Nanobody substitutions against a Sphingomonadales response regulator

The target is a DNA-binding response regulator from Sphingomonadales.

Target sequence: MSTHHRILIVDDHPITQSGLRLLFAGQERFLVVGTLDRGATVNAFVQSQPVDLVILDLNMPDVRGINVLAEIIGSRDMTVIILTGETHYGEVDYALKLGARAVVSKADPPREILAACDAALAGDIYISPHMREALGKYRQPPVTLSSRQMAILHYLAQGESNKEIAYRLSIAQPTVSFHIAELRRKLDVTHNRKIVDRAHELNLL

Starting nanobody, numbered sequentially rather than by an antibody scheme: QLQLVESGGGLVQAGGSMRLSCAASRNTSDWEAGWHRQAPGKQRELVAKIFDTKPSYADSVKGRFTISRDNTKNTVYLQMNSLKVEDTAVYYCAAYDFDELEYYWGQGTQVTVSS

The predicted pose of the binder on its target:
């Protein structure tokens, strides 16, 4: 029996959307039923019409893709494939445990997207060979930051001074300085100005 | 090296019940575990899976099959009730290691449902 699997594409890059539509247009077993460029609209879409599989970019301008994933898996038993760029490996690990069924890099050959769709619809977990290697390299000993250290790191990334951070967290400036020193130690950097860059490299931001 | 060993298969009449077991050679409590089946001439299909405490089922078995896990025995179970002739297949235990990104498969156990 000829059955179309209904695919929703979620990615804010028009070139990616167009490339995926072209890829699936050559495949009788798949039908693209929509493309969305904002994460906030995804749950409403999958609730309002038949969708068998979602291709989701984790990097969305309006909301974090990991939160979109959690929402649509929680509300429906949705098959989700992560299609991602090079910098989101920590979120990829978490996405798999949340219930994403596949991960493919945007740098992979297009055939890997088709393989991921077939595997995920069969109930299997699929990691493209490129993503498998990349995740292996990412998995260094985990850097463990306290909740206070994560909050301070987030404000540092926004460009806030130690004084401003102390005010926002209702703590003394020496306490902020202590945690920034711990951040330097845990992130293996010698200068405050490198904390944010190193945190991005380790996917803490 | 992880080994998965299925047991509990065999012949059962339609409407009957059967329980499959999958014993792992080491602790797999942090892994996704599941059961797949393959009928003659068909592709292998997921029947049920469990990660942490959250089970999931194929539509064709919802309400009839129950997956469960006993981490103290490194064993995953599939309770199959109200069996139909269509459930006849080789049932495979599978476990996915999120750290190594690898599937491990058992050898399979035959389940035959007679009318």
């Amino acid at each position: 029996m000829s059955t179309h699997h209904r695919i929703l594409i979620v990615d804010d890059h028009p070139i990616t959307q167009s490339g995926l539509r072209l890829l699936f247009a050559g495949q009788e077993r798949f039908l693209v039923v929509g493309t969305l460029d904002r994460g906030a609209t995804v749950n409403a879409f999958v609730q309002s019409q038949p969708v068998d599989l979602v291709i989701l970019d984790l990097n969305m301008p309006d909301v974090r893709g990991i939160n979109v994933l959690a929402e649509i898996i929680g509300s429906r038993d949705m098959t989700v494939i992560i299609l991602t760029g090079e910098t989101h490996y920590g979120e990829v690990d978490y996405a798999l445990k949340l219930g994403a069924r596949a991960v493919v890099s945007k740098a992979d050959p297009p055939r890997e997207i088709l393989a991921a769709c077939d595997a995920a619809l069969a109930g299997d977990i699929y990691i493209s060979p490129h993503m498998r290697e990349a995740l292996g390299k990412y998995r260094q000993p985990p850097v463990t930051l306290s909740s206070r250290q994560m909050a301070i790191l987030h404000y540092l990334a926004q460009g806030e001074s130690n004084k401003e951070i102390a005010y926002r967290l209702s703590i003394a400036q020496p306490t902020v300085s202590f945690h920034i020193a711990e951040l330097r130690r845990k992130l293996d950097v010698t200068h405050n100005r490198k904390i944010v860059d190193r945190a991005h490299e380790l996917n803490l931001l | 090296q992880l080994q998965l060993v299925e047991s509990g298969g065999g012949l059962v009449q339609a409407g009957g019940s059967m329980r499959l077991s999958c014993a792992a050679s080491r602790n797999t409590s942090d892994w996704e575990a599941g059961w797949h089946r393959q009928a003659p001439g068909k592709q292998r299909e997921l029947v049920a899976k469990i990660f942490d405490t959250k089970p999931s089922y194929a539509d064709s078995v919802k309400g009839r099959f129950t997956i469960s896990r006993d981490n103290t025995k490194n064993t995953v179970y599939l309770q199959m009730n109200s069996l139909k002739v269509e459930d006849t297949a080789v049932y495979y235990c599978a476990a996915y290691d999120f750290d190594e990104l690898e599937y491990y498969w058992g050898q399979g156990t035959q389940v035959t449902v007679s009318s």

All structures and outcomes here are computed predictions, and real binding may differ.

1. Is predicted binding enhanced by F to D at position 98, D to Q at 99 and L to Q at 101? No, it is greatly diminished. In the starting CDR3, F98 rests against target L96, K97 and I125, L101 against target R132 and L135, and all three replaced residues make backbone hydrogen bonds. The mutant cannot be placed reliably, perhaps because polar side chains cover this largely nonpolar patch poorly.

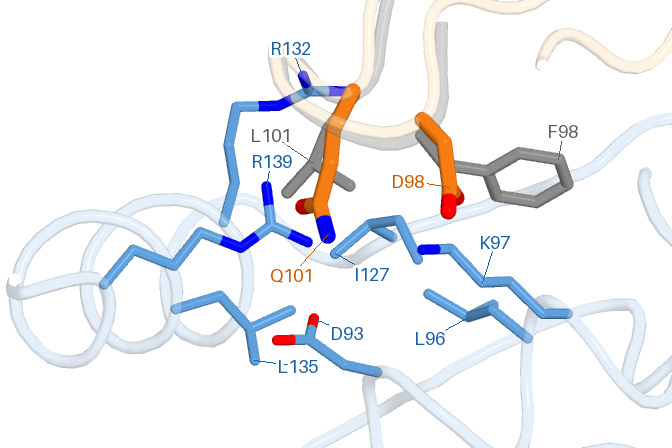
F to D at 98 and L to Q at 101, overlaid on the parent's pose near target L96, K97 and L135, with old side chains gray, new ones orange and target residues blue. These views use one predicted model apiece and draw its polar contacts as dashes; the discussion ignores those that don't recur across predictions.

2. Do Y to T at position 57 and Y to F at 96 weaken or strengthen the modelled grip? They strengthen it, and this mutant becomes the parent. Position 57 in CDR2 makes no lasting contact either way. Position 96 in CDR3 stays against target I125, whose hydrocarbon side chain may prefer a ring without a hydroxyl. Framework L46 also gains a backbone hydrogen bond with target A122.

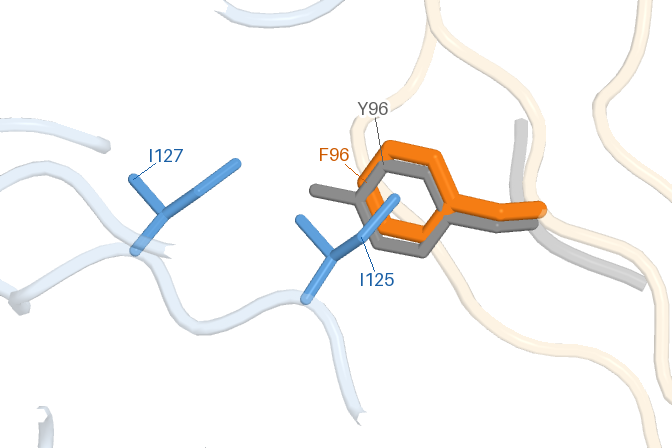
Y to F at 96, beside target I125 and I127.

3. Weaker or stronger: the binder with E to Q at position 32, P to A at 55 and E to V at 100? Much weaker, by prediction. In CDR1, the salt bridge from position 32 to target R101 becomes a hydrogen bond, while binder R44 loses its bridge to target D124. Positions 55 and 100 make little or no contact, so the lost charge pairs may be responsible in this setting.

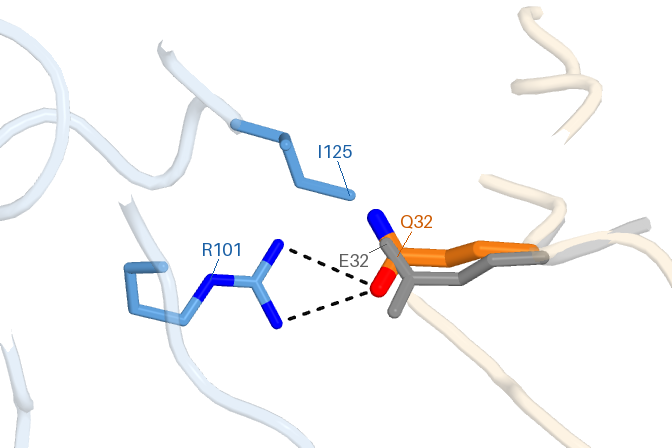
E to Q at 32, near target R101 and I125.

4. Is predicted binding preserved with F to S at position 98 and D to I at 99? No, it is sharply reduced, and no dependable binding arrangement emerges. Serine is probably too small and polar to replace the ring against target L96, K97 and I125. Isoleucine could also disturb the backbone bond from position 99 to target R139.

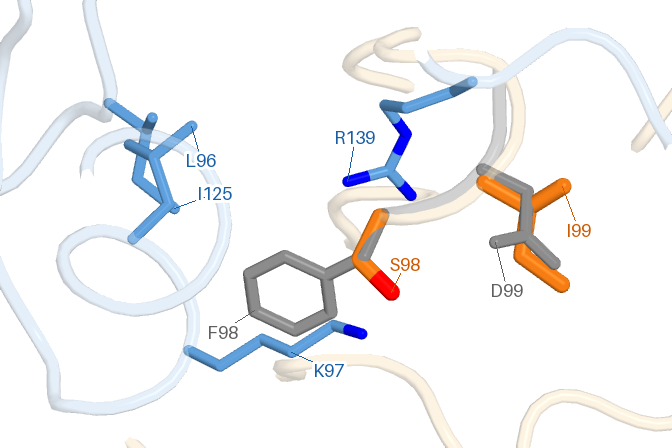
F to S at 98 and D to I at 99, with target L96, K97, I125 and R139.

5. How does predicted affinity change with T to I at position 28, T to S at 53 and E to N at 102? It rises, and all three substitutions pass into the parent. Positions 28 and 53 have no stable target partner before or after, while CDR3 position 102 trades a salt bridge with target R132 for a glancing contact. These contacts do not explain the gain.

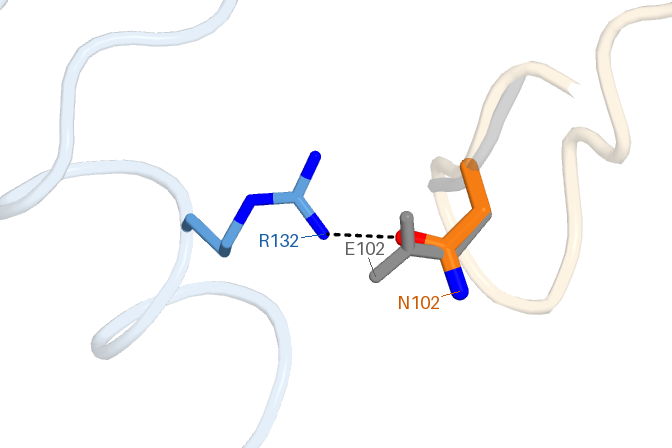
E to N at 102, beside target R132.

6. Do W to M at position 31, F to Y at 51 and N to P at 102 damage the interface? Yes, binding is expected to suffer. Position 31 still lacks a steady partner, 51 still leans on target K97, and 102 still grazes target R132. The added hydroxyl or proline's rigid backbone might be unwelcome, but the contacts reveal no cause.

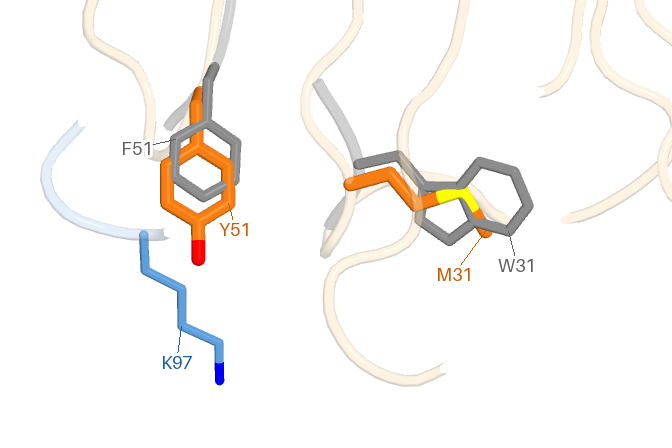
F to Y at 51 and W to M at 31, with target K97.

7. Is computed binding enhanced by I to T at position 28 and D to E at 99? No, it is essentially unaltered, so the parent stays. Neither residue at 28 engages the target steadily. Glutamate at 99 keeps the negative charge and the backbone hydrogen bond to target R139, which plausibly makes its extra length unimportant.

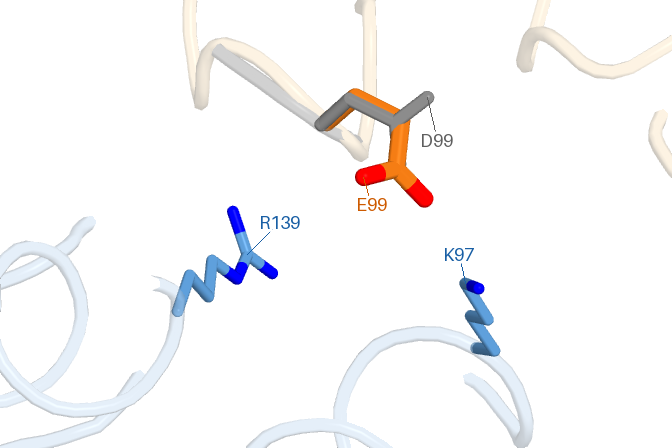
D to E at 99, near target K97 and R139.

8. Do E to Q at position 32, S to N at 56 and N to E at 102 loosen or tighten the predicted grip? They loosen it greatly. Position 32 loses its salt bridge to target R101, position 56 meets target D77 without its former hydrogen bond, and E102 only brushes target R132. Although binder H36 gains a hydrogen bond to target G123, K49 stops resting on target R101, and target I125 loses both F98's packing and Y103's hydrogen bond. Together these changes suggest a shifted fit.

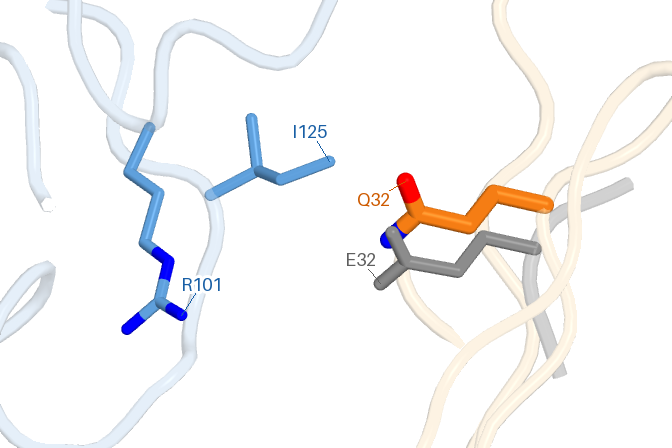
E to Q at 32, with target R101 and I125.

9. Weaker or stronger in the model: the binder with P to A at position 55, E to V at 100 and N to E at 102? Neither, and the parent is retained. Position 55 stays unengaged, while 100 and 102 still only skim the target's arginines. The first two substitutions also appear in mutant 3, which points toward Q32 as the liability in that combination.

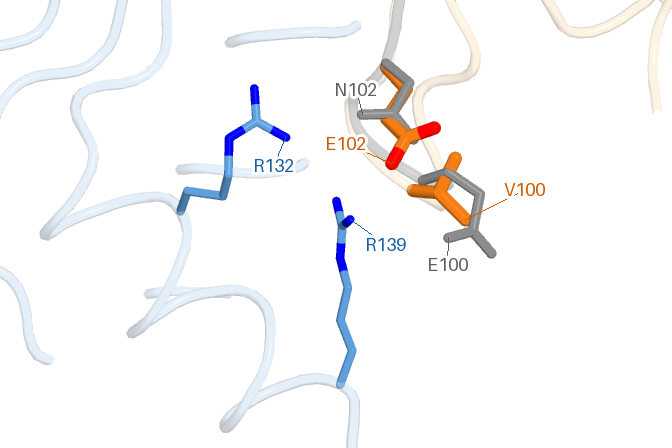
E to V at 100 and N to E at 102, near target R132 and R139.

10. Is modelled binding preserved with S to I at position 29, F to Y at 96 and E to V at 100? No, it is reduced. The parent's F96 lies against target I125 and I127, whereas tyrosine keeps only I125. Position 29 remains uninvolved, V100 gains a backbone bond to target R132, and binder R44 loses its salt bridge to target D124. Alongside mutant 2, this suggests that the isoleucines favor phenylalanine, though neither mutant isolates it.

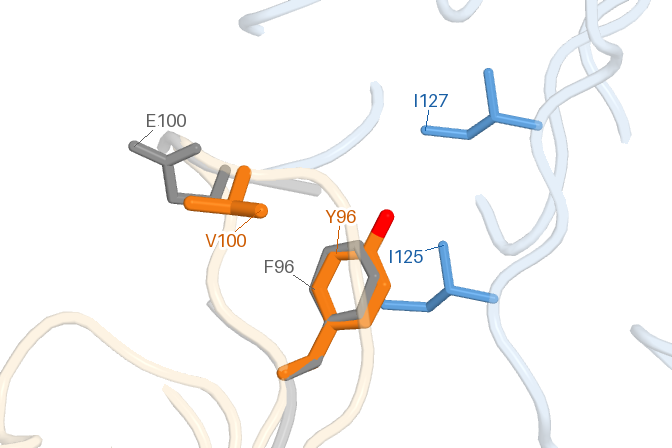
F to Y at 96 and E to V at 100, with target I125 and I127.

11. What happens to predicted affinity with E to T at position 32, F to V at 51 and Y to D at 103? It falls steeply, leaving the binder's placement uncertain. The substitutions remove the charge paired with target R101, the ring against target K97 and the ring against target D124 and I125. Aspartate might also repel D124, but the individual effects cannot be separated.

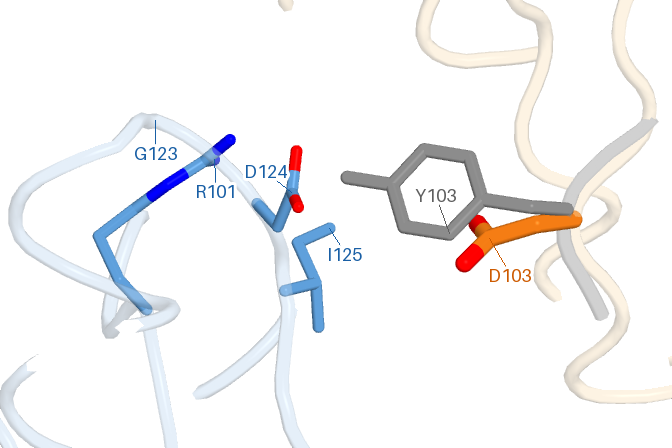
Y to D at 103, overlaid on the parent's pose near target R101, G123, D124 and I125.

12. Do F to Y at position 98 and E to I at 100 harm the interface? Yes, predicted binding suffers. Y98 keeps the contacts with target L96, K97, I125 and R139, and position 100 stays at the fringe of target R132 and R139. The contacts leave the loss unexplained, though partly burying a hydroxyl could carry a cost.

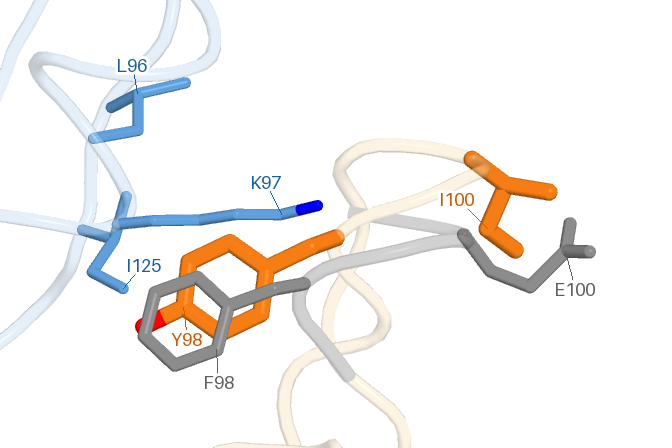
F to Y at 98 and E to I at 100, with target L96, K97 and I125.

13. Is binding expected to improve with S to Q at position 56, D to S at 99 and N to D at 102? No, it is diminished. S99 keeps the backbone bond to target R139, and D102 gains a salt bridge with target R132. However, position 56 loses its hydrogen bond to target D77, and binder D59 now sits near that like charge. Glutamine may be too long to bond where serine does.

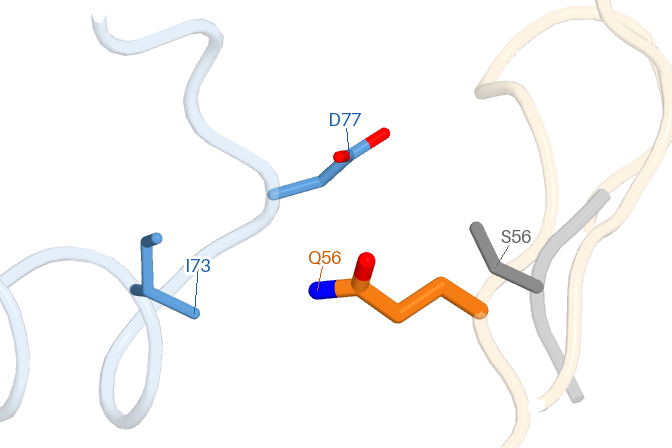
S to Q at 56, near target I73 and D77.

14. Do D to G at position 99, L to I at 101 and Y to A at 103 weaken or strengthen the computed grip? They weaken it. G99 loses the backbone bond to target R139, and I101 packs against target R132 in place of L135. A103 gives up tyrosine's packing on target D124 and I125 and its bond to the I125 backbone. Alanine probably cannot reach that loop, although all three substitutions may contribute.

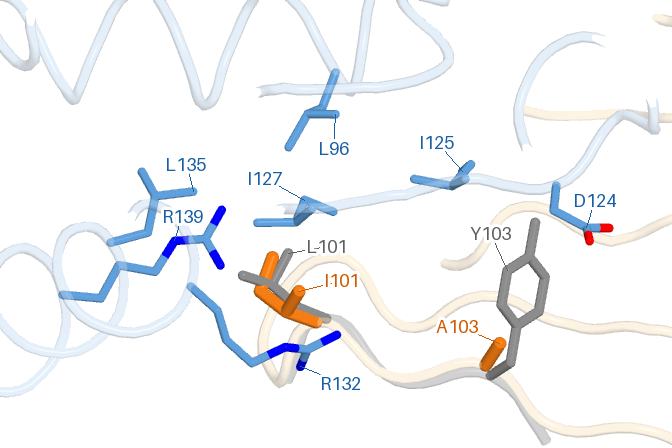
L to I at 101 and Y to A at 103, near target D124, I125, R132 and L135.

15. Weaker or stronger: the binder with W to M at position 31, E to Q at 32 and E to I at 100? Stronger, by prediction, so it becomes the parent. Position 31 still has no lasting contact. Q32 gives up the salt bridge to target R101, and binder K49, F98 and Y103 each lose some packing. In return, I100 makes a backbone bond to target R132 and K49 forms a salt bridge with target D77. These gains may explain why Q32 is tolerated here, unlike in mutants 3 and 8.

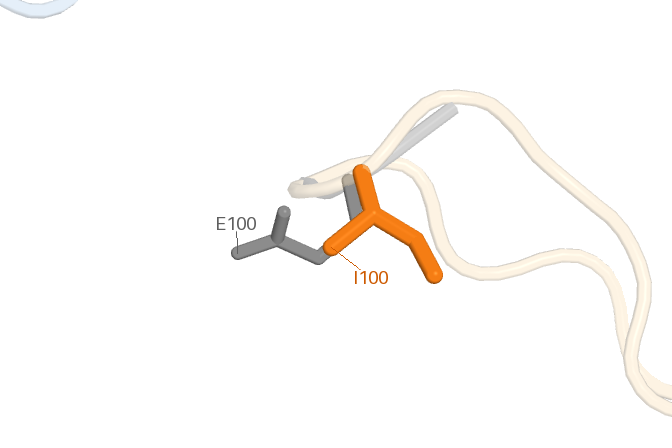
E to I at 100, with no target residue near enough to draw.

Mutant 15 is the best design overall and is predicted to bind far better than the start. It combines the substitutions of mutants 2, 5 and 15.

Final sequence: QLQLVESGGGLVQAGGSMRLSCAASRNISDMQAGWHRQAPGKQRELVAKIFDSKPSTADSVKGRFTISRDNTKNTVYLQMNSLKVEDTAVYYCAAFDFDILNYYWGQGTQVTVSS

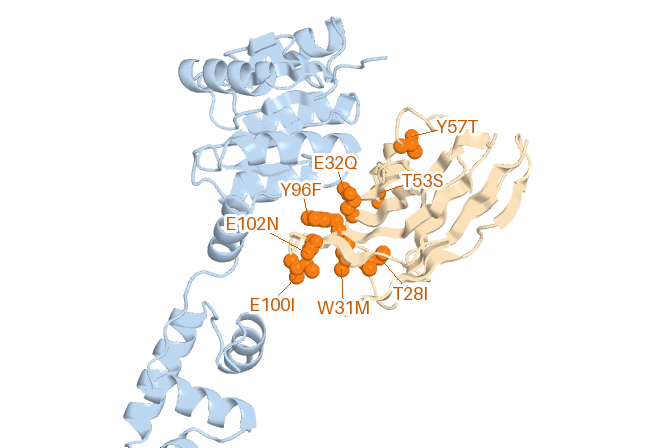
The final complex, with the target pale blue, the binder pale orange and side chains that differ from the start as orange spheres.

The predictions favor a nonpolar CDR3 face: phenylalanine at 96 against target I125, phenylalanine at 98 against target L96 and K97, and leucine at 101 against target I127 and L135. Tyrosine at 103 adds both packing and a hydrogen bond at target I125. Binder positions 98 to 101 make backbone bonds with target R139 and R132, and position 102 needs no salt bridge. Outside CDR3, the favored design has L46 against target A122 and G123, F51 against target K97, and a small S56 and a positive K49 facing target D77.

Because every mutant combines substitutions, the cautions are inferences. The predictions discourage small polar residues at 98, added hydroxyls at 96 or 98, longer side chains at 56 and removal of the ring at 103. They also favor keeping glutamate at 32 opposite target R101 unless new contacts make up for its loss.